Interviewer: What surface of the target does this antibody cover?

Designer: A largely helical patch, with neighbouring loops, on a bacterial ModE family transcriptional regulator. Every structure and binding outcome here is computed rather than measured.

Interviewer: The target sequence is: MRCEIRLLLYDPAGRPFMGVGTLWLLQRIDALASVRQAALDMEMSYPKALRMIQQLENQLGQPVVVRTRGGRAHGGAVLTPFGRGFVEGYIQLIHELQDTADARISGFIRPPG

The starting antibody Fv is: VH: EVQLVESGGGLVQPGGSLRLSCAASGFTLSDYHIHWVRQSPGKGLEWVARIDPSRGYTRYADSVKGRFTISADTSKNTAYLQMNSLRAEDTAIYYCSRASKKGSRLMDYWGQGTLVTVSS VL: DIQMTQSPILLSASVGDRVTITCRASQDKPSEVAWYQQRTNGSPRLLIYSVTRLQSGVPSRFSGSRSGTDFTLTISSLQPEDEADYYCQQYFIYPLTFGAGTKVEIK

Modelled complex:
């Protein structure tokens, strides 16, 4: 048996604005220095990638991604210091929740016989 | 039980063509991504191609782009690799493997492989 | 592209030994890394995924870890059935790439 934690963050209207898809997008932006290349790697349209970033930034009230000049494909992108801190905190929270689940879940699942 | 069985390998001259098959059982092909990975003494393990059968999206290593075509026939639960304009460096054991569709590129099951030899 | 540089190429050890195999990633960005075992005449078998997580059915003597760009597979007490080739793989960005392999022999 295997347990996997997934974390969704919702706005006050009940709409999700952060989850594993947005995390993976931000991680690829960080690695590839380009929103377009990150979207391509994830087989996601560029407009969808921009909407996901904008939804996150709207809810956090801070820029998460900023464009840079001279990157690949006529400019690039990097995570802001706030955005990097947010991504790291989100990852750490999932890791802690996953460790707790791994330690506790067998205690309330009863195998047959 | 999950199984992947490759077939269609053999000896072919440079410039020739082969079509490999990857017959899946124990799972529905369209619920997963299918990869081809090849193994040779000179280059070790090398990722070749991937298909998402449910969306039709494909991706290729640069070394095979334009020469190889990955496809799937969900009614036969089988993926394929059409290899054209074969070169000596394409000589390898070709494996198919599966990966979860949920953004994971992790290959959890591999077939036994089929040998392709490209030689005069 | 992310290159994975694997070492050592060959490792000879006795049953019961602690064995360590290392892969260095060419970039220091976050990576998803897996480890595979391949016995003679066999196909690759997944051992470790997500750097540290053990695949179902794999013995607990196998573990994975990371320090910076260095990813490590450890076999805490080598068993005769562990004689095999071992490969690391990054699956974070395309193209997916593998280490060159480490042959583990029992002396």
């Amino acid at each position: 048996m295997r347990c996997e934690i997934r974390l969704l963050l919702y706005d006050p209207a009940g709409r999700p604005f952060m989850g594993v898809g947005t995390l993976w997008l931000l991680q690829r932006i960080d690695a590839l220095a380009s929103v377009r290349q990150a979207a391509l790697d994830m087989e996601m349209s560029y407009p969808k990638a921009l909407r996901m970033i904008q939804q996150l930034e709207n809810q956090l009230g801070q820029p998460v991604v900023v464009r840079t000049r001279g990157g690949r494909a006529h400019g690039g992108a990097v995570l802001t210091p706030f955005g990097r801190g947010f991504v790291e905190g989100y990852i750490q929270l999932i890791h802690e929740l996953q460790d707790t689940a791994d330690a506790r879940i067998s205690g309330f699942i009863r195998p047959p016989g | 039980e999950v199984q992947l069985v490759e077939s269609g390998g053999g000896l072919v001259q440079p410039g020739g063509s082969l079509r490999l098959s990857c017959a899946a059982s124990g799972f529905t092909l369209s619920d997963y991504h299918i990869h081809w990975v090849r193994q040779s003494p000179g280059k070790g393990l090398e990722w070749v191609a991937r298909i998402d059968p449910s969306r039709g999206y494909t991706r290729y290593a640069d070394s095979v782009k334009g020469r190889f075509t990955i496809s799937a026939d969900t009614s036969k639960n089988t993926a394929y690799l059409q290899m054209n304009s074969l070169r000596a460096e394409d000589t390898a054991i070709y494996y198919c493997s599966r990966a979860s569709k949920k953004g994971s590129r992790l290959m959890d099951y591999w077939g036994q492989g089929t040998l392709v030899t490209v030689s005069s | 592209d992310i290159q994975m540089t694997q070492s050592p190429i060959l490792l000879s050890a006795s049953v019961g030994d602690r064995v360590t195999i290392t892969c260095r990633a060419s970039q220091d960005k976050p990576s998803e890394v897996a480890w595979y075992q391949q016995r003679t005449n066999g196909s690759p078998r997944l051992l470790i995924y997500s750097v540290t997580r053990l695949q179902s059915g794999v013995p607990s003597r196998f573990s994975g870890s990371r320090s910076g760009t260095d990813f490590t597979l450890t076999i805490s007490s080598l068993q005769p059935e562990d004689e095999a080739d071992y490969y690391c793989q990054q699956y974070f960005i395309y193209p997916l790439t593998f280490g060159a392999g480490t042959k583990v022999e029992i002396k």

Numbering runs sequentially along each chain, without an antibody numbering scheme. What happens with proline in place of light-chain Ile93, in CDR-L3?

Designer: Predicted binding is weaker. Isoleucine rests against target Leu32 and Asp41, whereas proline finds no lasting contact. Neighbouring light-chain Phe92 also loses its backbone hydrogen bond to target Arg28, perhaps because proline constrains the loop. A new salt bridge from heavy-chain Lys101 to target Glu4 does not compensate, and the starting design remains the current lead.

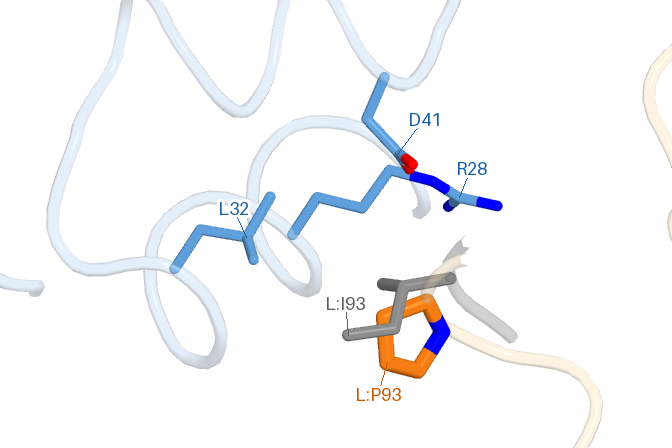
Proline (orange) in place of light-chain Ile93 (gray), with target Arg28, Leu32 and Asp41 in blue. These views use one predicted model apiece and draw its polar contacts as dashes; the text counts only contacts that most of the models share.

Interviewer: And phenylalanine in place of heavy-chain Gly103, in CDR-H3?

Designer: Predicted affinity is about the same, so the swap is not kept. Glycine only grazes target Trp24, and phenylalanine only grazes target Glu4. The ring apparently finds no surface to settle against.

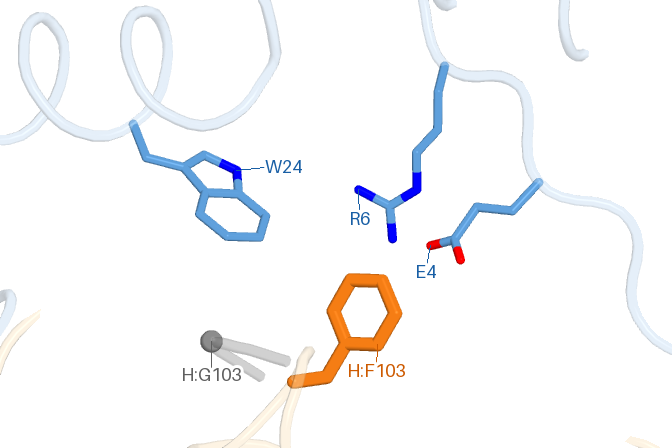
Phenylalanine in place of heavy-chain Gly103, old binder overlaid on the new pose, with target Glu4, Arg6 and Trp24.

Interviewer: What about lysine in place of heavy-chain Arg59, in CDR-H2?

Designer: Predicted binding hardly moves. Arginine hydrogen-bonds to the backbone of target Leu40 and Asp41, lies against Asp41 and forms a salt bridge with Glu43. Lysine keeps the Leu40 bond and touches both acidic residues, so another long, positive side chain seems adequate. Arginine stays.

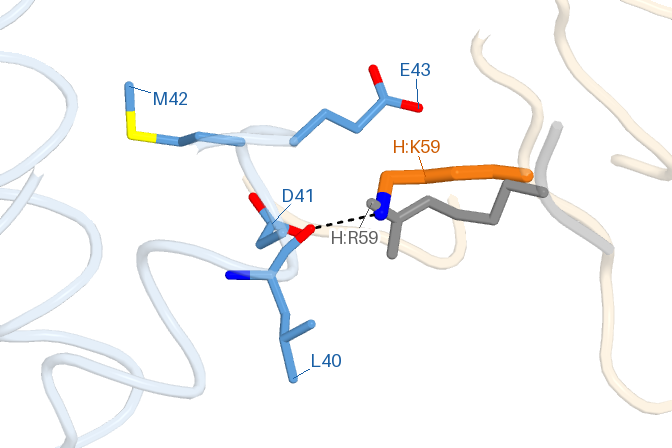
Lysine in place of heavy-chain Arg59, with target Leu40, Asp41, Met42 and Glu43.

Interviewer: In the same loop, how does arginine fare in place of heavy-chain Tyr57?

Designer: It leaves predicted affinity essentially level. Both side chains lie against target Glu43, and arginine adds a hydrogen bond to its backbone. Meanwhile, light-chain Lys29 stops packing against target Asp30, which may offset that gain. The current lead keeps its tyrosine.

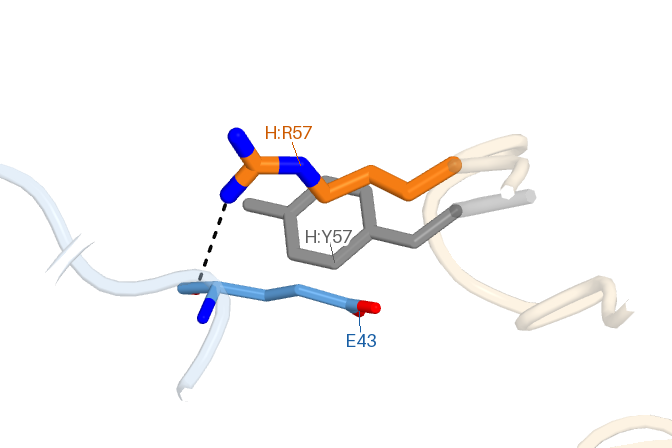
Arginine in place of heavy-chain Tyr57, beside target Glu43.

Interviewer: What does glutamine do in place of heavy-chain Arg59?

Designer: Predicted affinity is lower, and the swap is dropped. Glutamine merely brushes target Leu40 and Asp41, losing the backbone hydrogen bonds and the Glu43 salt bridge. Light-chain packing against target Asp30 and Gln98 also goes. Taken with the lysine result, this suggests that reach and positive charge matter beside this acidic stretch.

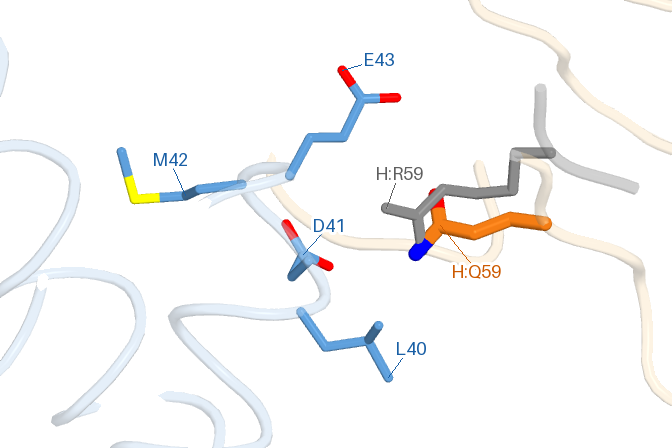
Glutamine in place of heavy-chain Arg59, with target Leu40, Asp41, Met42 and Glu43.

Interviewer: And phenylalanine in place of light-chain Ile93?

Designer: Predicted binding is stronger, and this becomes the current lead. The ring keeps the contacts with target Leu32 and Asp41 and also reaches Ala31, plausibly covering more nonpolar surface.

The pose shifts too. Heavy-chain Lys101 gains a salt bridge to target Glu4 and packing against Trp24, while heavy-chain Arg59 settles against target Glu43 but loses its bond to Leu40. Light-chain packing against target Asp30 and a salt bridge to Asp102 also disappear. The benefit may therefore reflect the whole rearrangement.

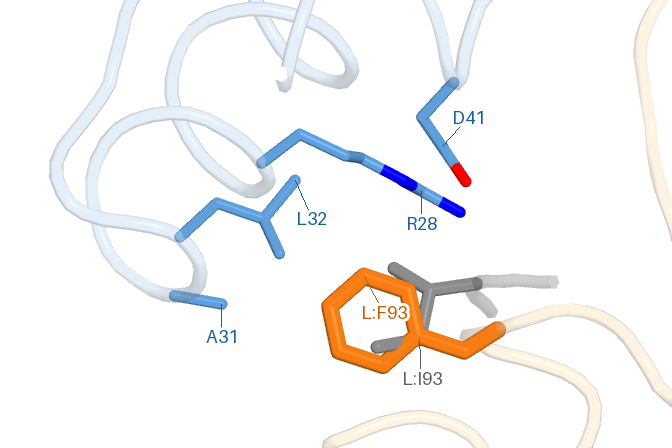
Phenylalanine in place of light-chain Ile93, with target Arg28, Ala31, Leu32 and Asp41.

Interviewer: The next step puts glycine in place of heavy-chain Ser104, in CDR-H3. What follows?

Designer: Much weaker predicted binding, so serine stays. Either residue only skims target Trp24, so direct contacts do not explain it. However, heavy-chain Lys101 loses its Glu4 salt bridge and Trp24 packing on the target. Glycine's flexibility may unsettle the loop that positions it.

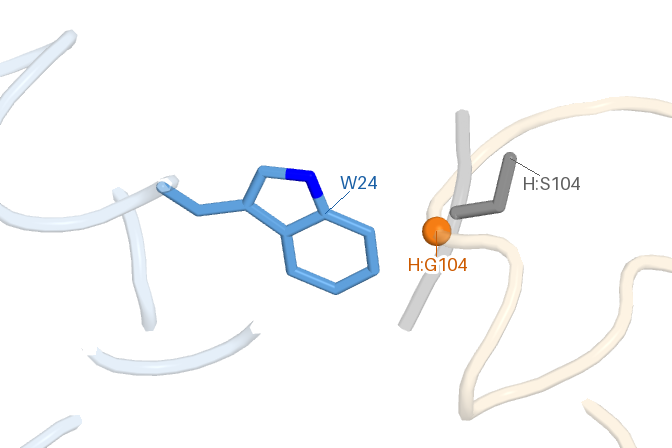
Glycine in place of heavy-chain Ser104, near target Trp24.

Interviewer: What about leucine in place of light-chain Phe92, in CDR-L3?

Designer: Predicted affinity is far lower. Phenylalanine spreads across target Gln27, Arg28 and Ala31. Leucine retains the backbone hydrogen bond to Arg28 but packs only against Ala31. A smaller, branched side chain seems unable to cover this helix face as the flat ring does, and it is not kept.

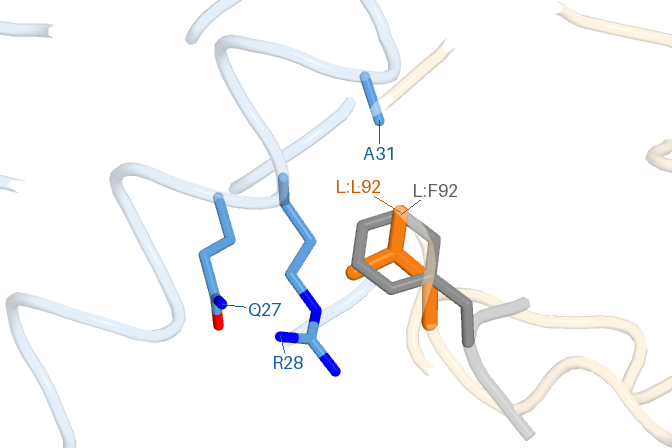
Leucine in place of light-chain Phe92, with target Gln27, Arg28 and Ala31.

Interviewer: And leucine in place of light-chain Arg53, in CDR-L2?

Designer: There is no appreciable change in predicted binding. In the current lead, arginine leans on target His95 and forms a salt bridge with Asp99. Leucine keeps just the His95 contact, which suggests the charge pair contributes little overall. Arginine remains.

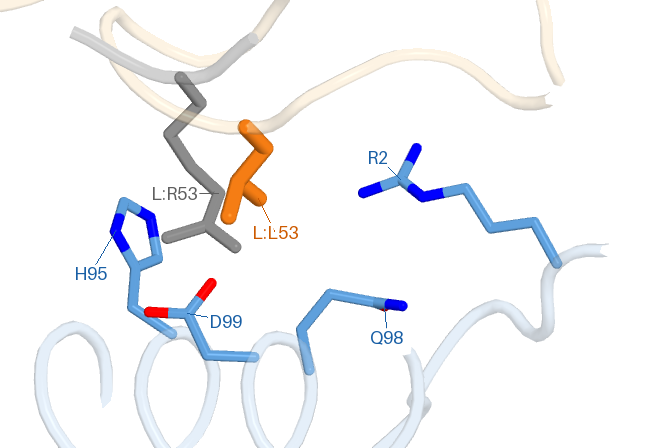
Leucine in place of light-chain Arg53, with target Arg2, His95, Gln98 and Asp99.

Interviewer: Further along that loop, what does methionine do in place of light-chain Ser56?

Designer: Predicted affinity holds steady. Serine scarcely reaches target Met1, while the longer methionine lies against target Arg2. The added contact brings no evident benefit, so the swap is set aside.

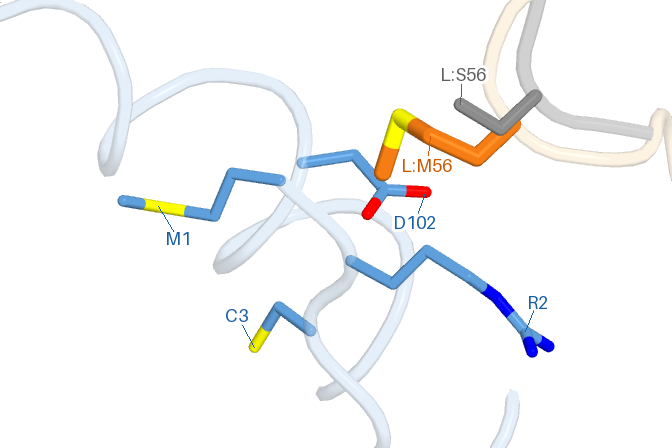
Methionine in place of light-chain Ser56, with target Met1, Arg2, Cys3 and Asp102.

Interviewer: How about tyrosine in place of light-chain Lys29, in CDR-L1?

Designer: Predicted binding is much the same. Lysine donates a hydrogen bond to the backbone of target Ala31, and tyrosine makes no persistent contact. That bond appears dispensable, though the current lead keeps lysine.

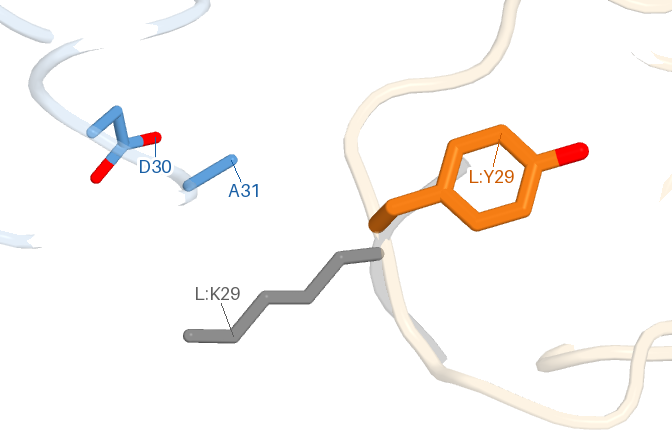
Tyrosine in place of light-chain Lys29, with target Asp30 and Ala31.

Interviewer: What comes of leucine in place of heavy-chain Gly103?

Designer: Predicted affinity is much lower, so glycine stays. Like glycine, leucine only brushes the target, here at Glu4 and Trp24. Around it, heavy-chain Lys101 loses its contacts with those residues, heavy-chain Asp108 loses its salt bridge to target Arg2, and heavy-chain Lys102 approaches the similarly charged target Arg6.

The loop is probably disturbed, but bulk alone is an uncertain explanation because phenylalanine is tolerated here. That earlier step uses the starting design, which lacks those Lys101 contacts and may have less to lose.

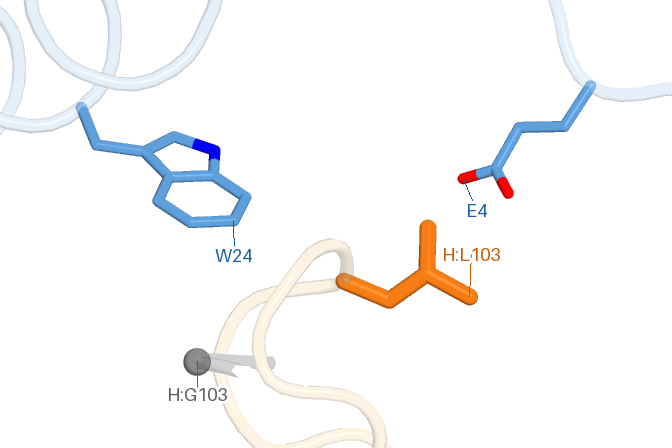
Leucine in place of heavy-chain Gly103, old binder overlaid on the new pose, with target Glu4 and Trp24.

Interviewer: And methionine in place of light-chain Phe92?

Designer: Binding is predicted to be far weaker, and the swap is discarded. Methionine keeps the contact with target Gln27 and the backbone bond to Arg28, but no longer packs against Arg28 or Ala31. Light-chain Phe93 picks up Arg28, while the heavy chain loses some packing against target Glu43 and Trp24. Together with leucine at position 92, this suggests that being hydrophobic is not enough and the ring's shape matters.

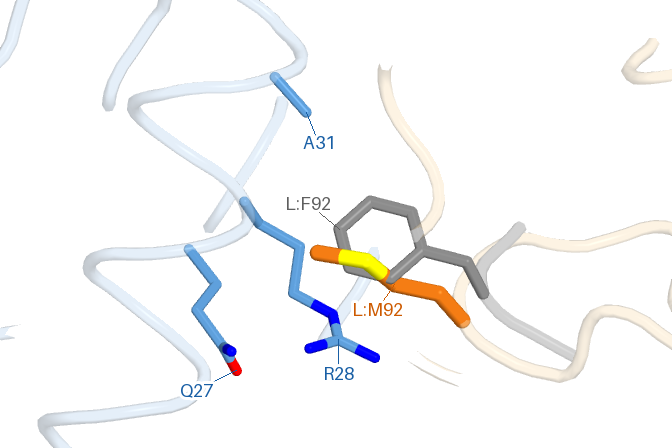
Methionine in place of light-chain Phe92, with target Gln27, Arg28 and Ala31.

Interviewer: What about tyrosine in place of heavy-chain Asp108, in CDR-H3?

Designer: Predicted affinity is higher, and the swap joins light-chain Phe93 in the current lead. Aspartate forms a salt bridge with target Arg2, whereas tyrosine packs against it. Aromatic rings can pair well with arginine's flat, charged end, and cost less than a carboxylate to remove from water, which may explain the gain. It comes despite heavy-chain Asp52 now sitting near target Glu43, another negative charge.

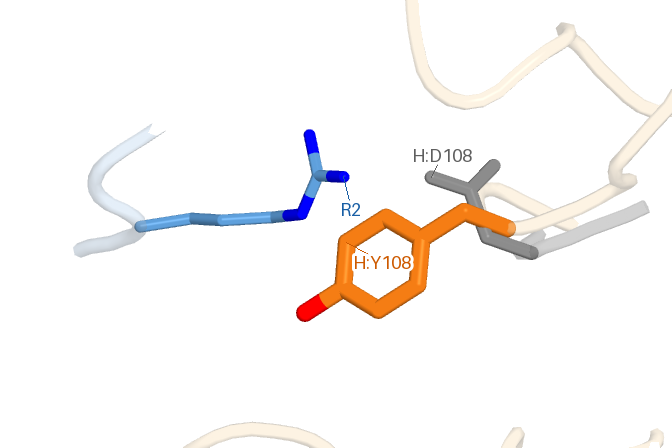
Tyrosine in place of heavy-chain Asp108, beside target Arg2.

Interviewer: How does valine fare in place of light-chain Phe93?

Designer: Predicted binding is far weaker. In the current lead, the ring covers target Ala31 and Leu32, and valine contacts Asp41 instead. Light-chain Lys29 gains a salt bridge to target Asp30 but also nears the positive target Arg84. Losing the nonpolar coverage is a likely cause, and phenylalanine stays.

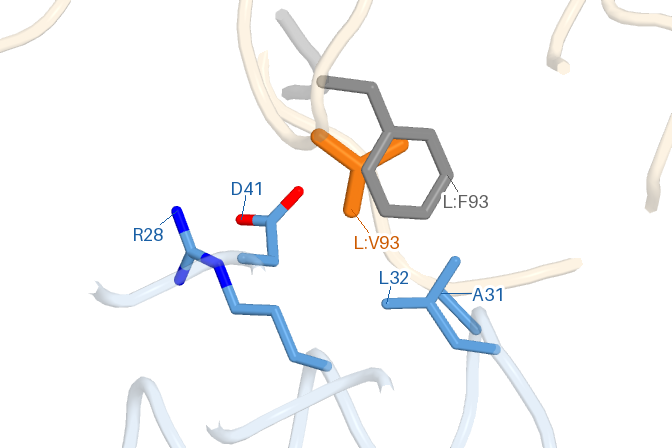
Valine in place of light-chain Phe93, with target Arg28, Ala31, Leu32 and Asp41.

Interviewer: And tyrosine in place of light-chain Arg53?

Designer: Predicted affinity is effectively unchanged. Tyrosine still rests on target His95 and exchanges the Asp99 salt bridge for a hydrogen bond to target Gln92. The trade looks even and is not carried forward.

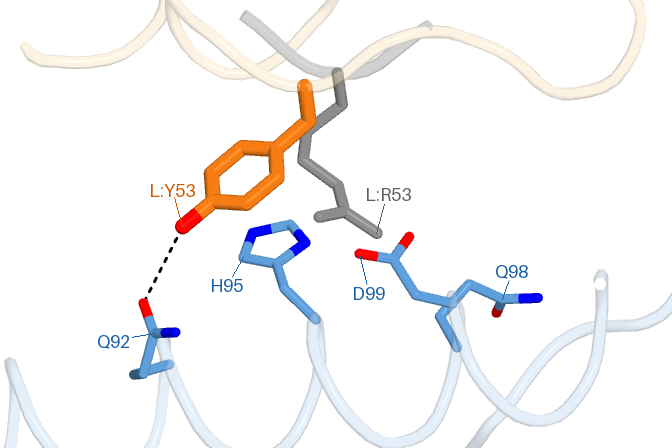
Tyrosine in place of light-chain Arg53, with target Gln92, His95, Gln98 and Asp99.

Interviewer: What does lysine do in place of light-chain Arg53?

Designer: Again, predicted binding is about the same. Lysine preserves the contacts with target His95 and Asp99, adding packing against Gln98 and a salt bridge to Asp102. Competition from water may leave such charge pairs with little net value. The current lead stands.

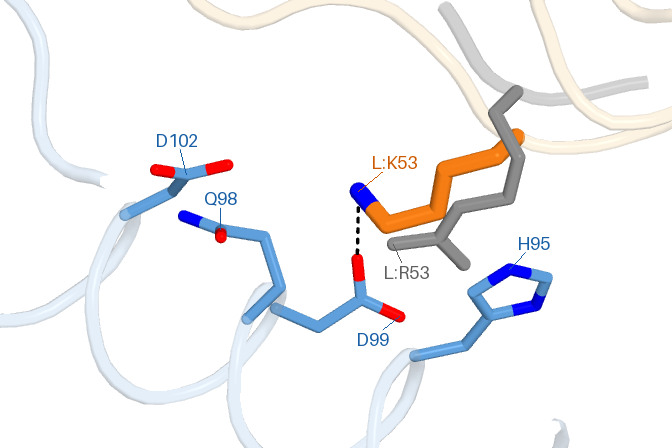
Lysine in place of light-chain Arg53, with target His95, Gln98, Asp99 and Asp102.

Interviewer: Which design comes out best overall?

Designer: The one with phenylalanine in place of light-chain Ile93 and tyrosine in place of heavy-chain Asp108. Its predicted binding is far stronger than the starting design's, and its interface is modelled with confidence.

Its sequence is: VH: EVQLVESGGGLVQPGGSLRLSCAASGFTLSDYHIHWVRQSPGKGLEWVARIDPSRGYTRYADSVKGRFTISADTSKNTAYLQMNSLRAEDTAIYYCSRASKKGSRLMYYWGQGTLVTVSS VL: DIQMTQSPILLSASVGDRVTITCRASQDKPSEVAWYQQRTNGSPRLLIYSVTRLQSGVPSRFSGSRSGTDFTLTISSLQPEDEADYYCQQYFFYPLTFGAGTKVEIK

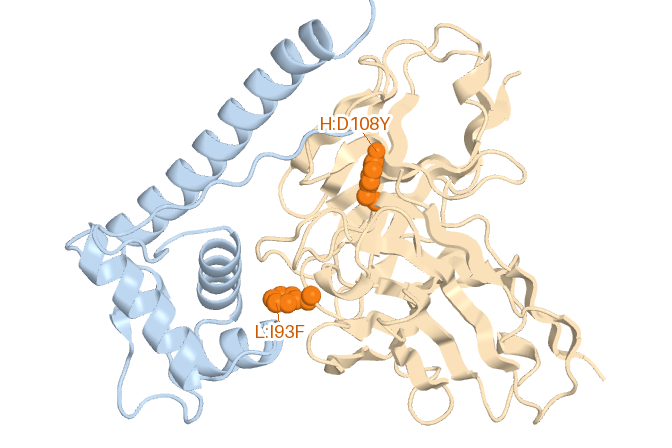
The whole final complex, with the target pale blue, the binder pale orange and side chains that differ from the start as orange spheres.

Interviewer: So what does this target want from a binder?

Designer: The predictions favor aromatic rings at light-chain positions 92 and 93, covering the target helix at Gln27, Arg28, Ala31 and Leu32, and tyrosine at heavy-chain 108 against target Arg2. Beside target Asp41 and Glu43, they favor a long, positive side chain at heavy-chain 59. Heavy-chain Arg50 and Arg105 also form salt bridges with that acidic patch, although no swap tests them.

Light-chain positions 29, 53 and 56 and heavy-chain 57 tolerate the swaps tried, but extra contacts there do not raise predicted affinity. The predictions argue against replacing the light-chain rings with smaller aliphatic side chains, or using proline at light-chain 93 or glutamine at heavy-chain 59. They also favor keeping heavy-chain Gly103 and Ser104, which hardly touch the target yet may hold heavy-chain Lys101 against target Glu4 and Trp24.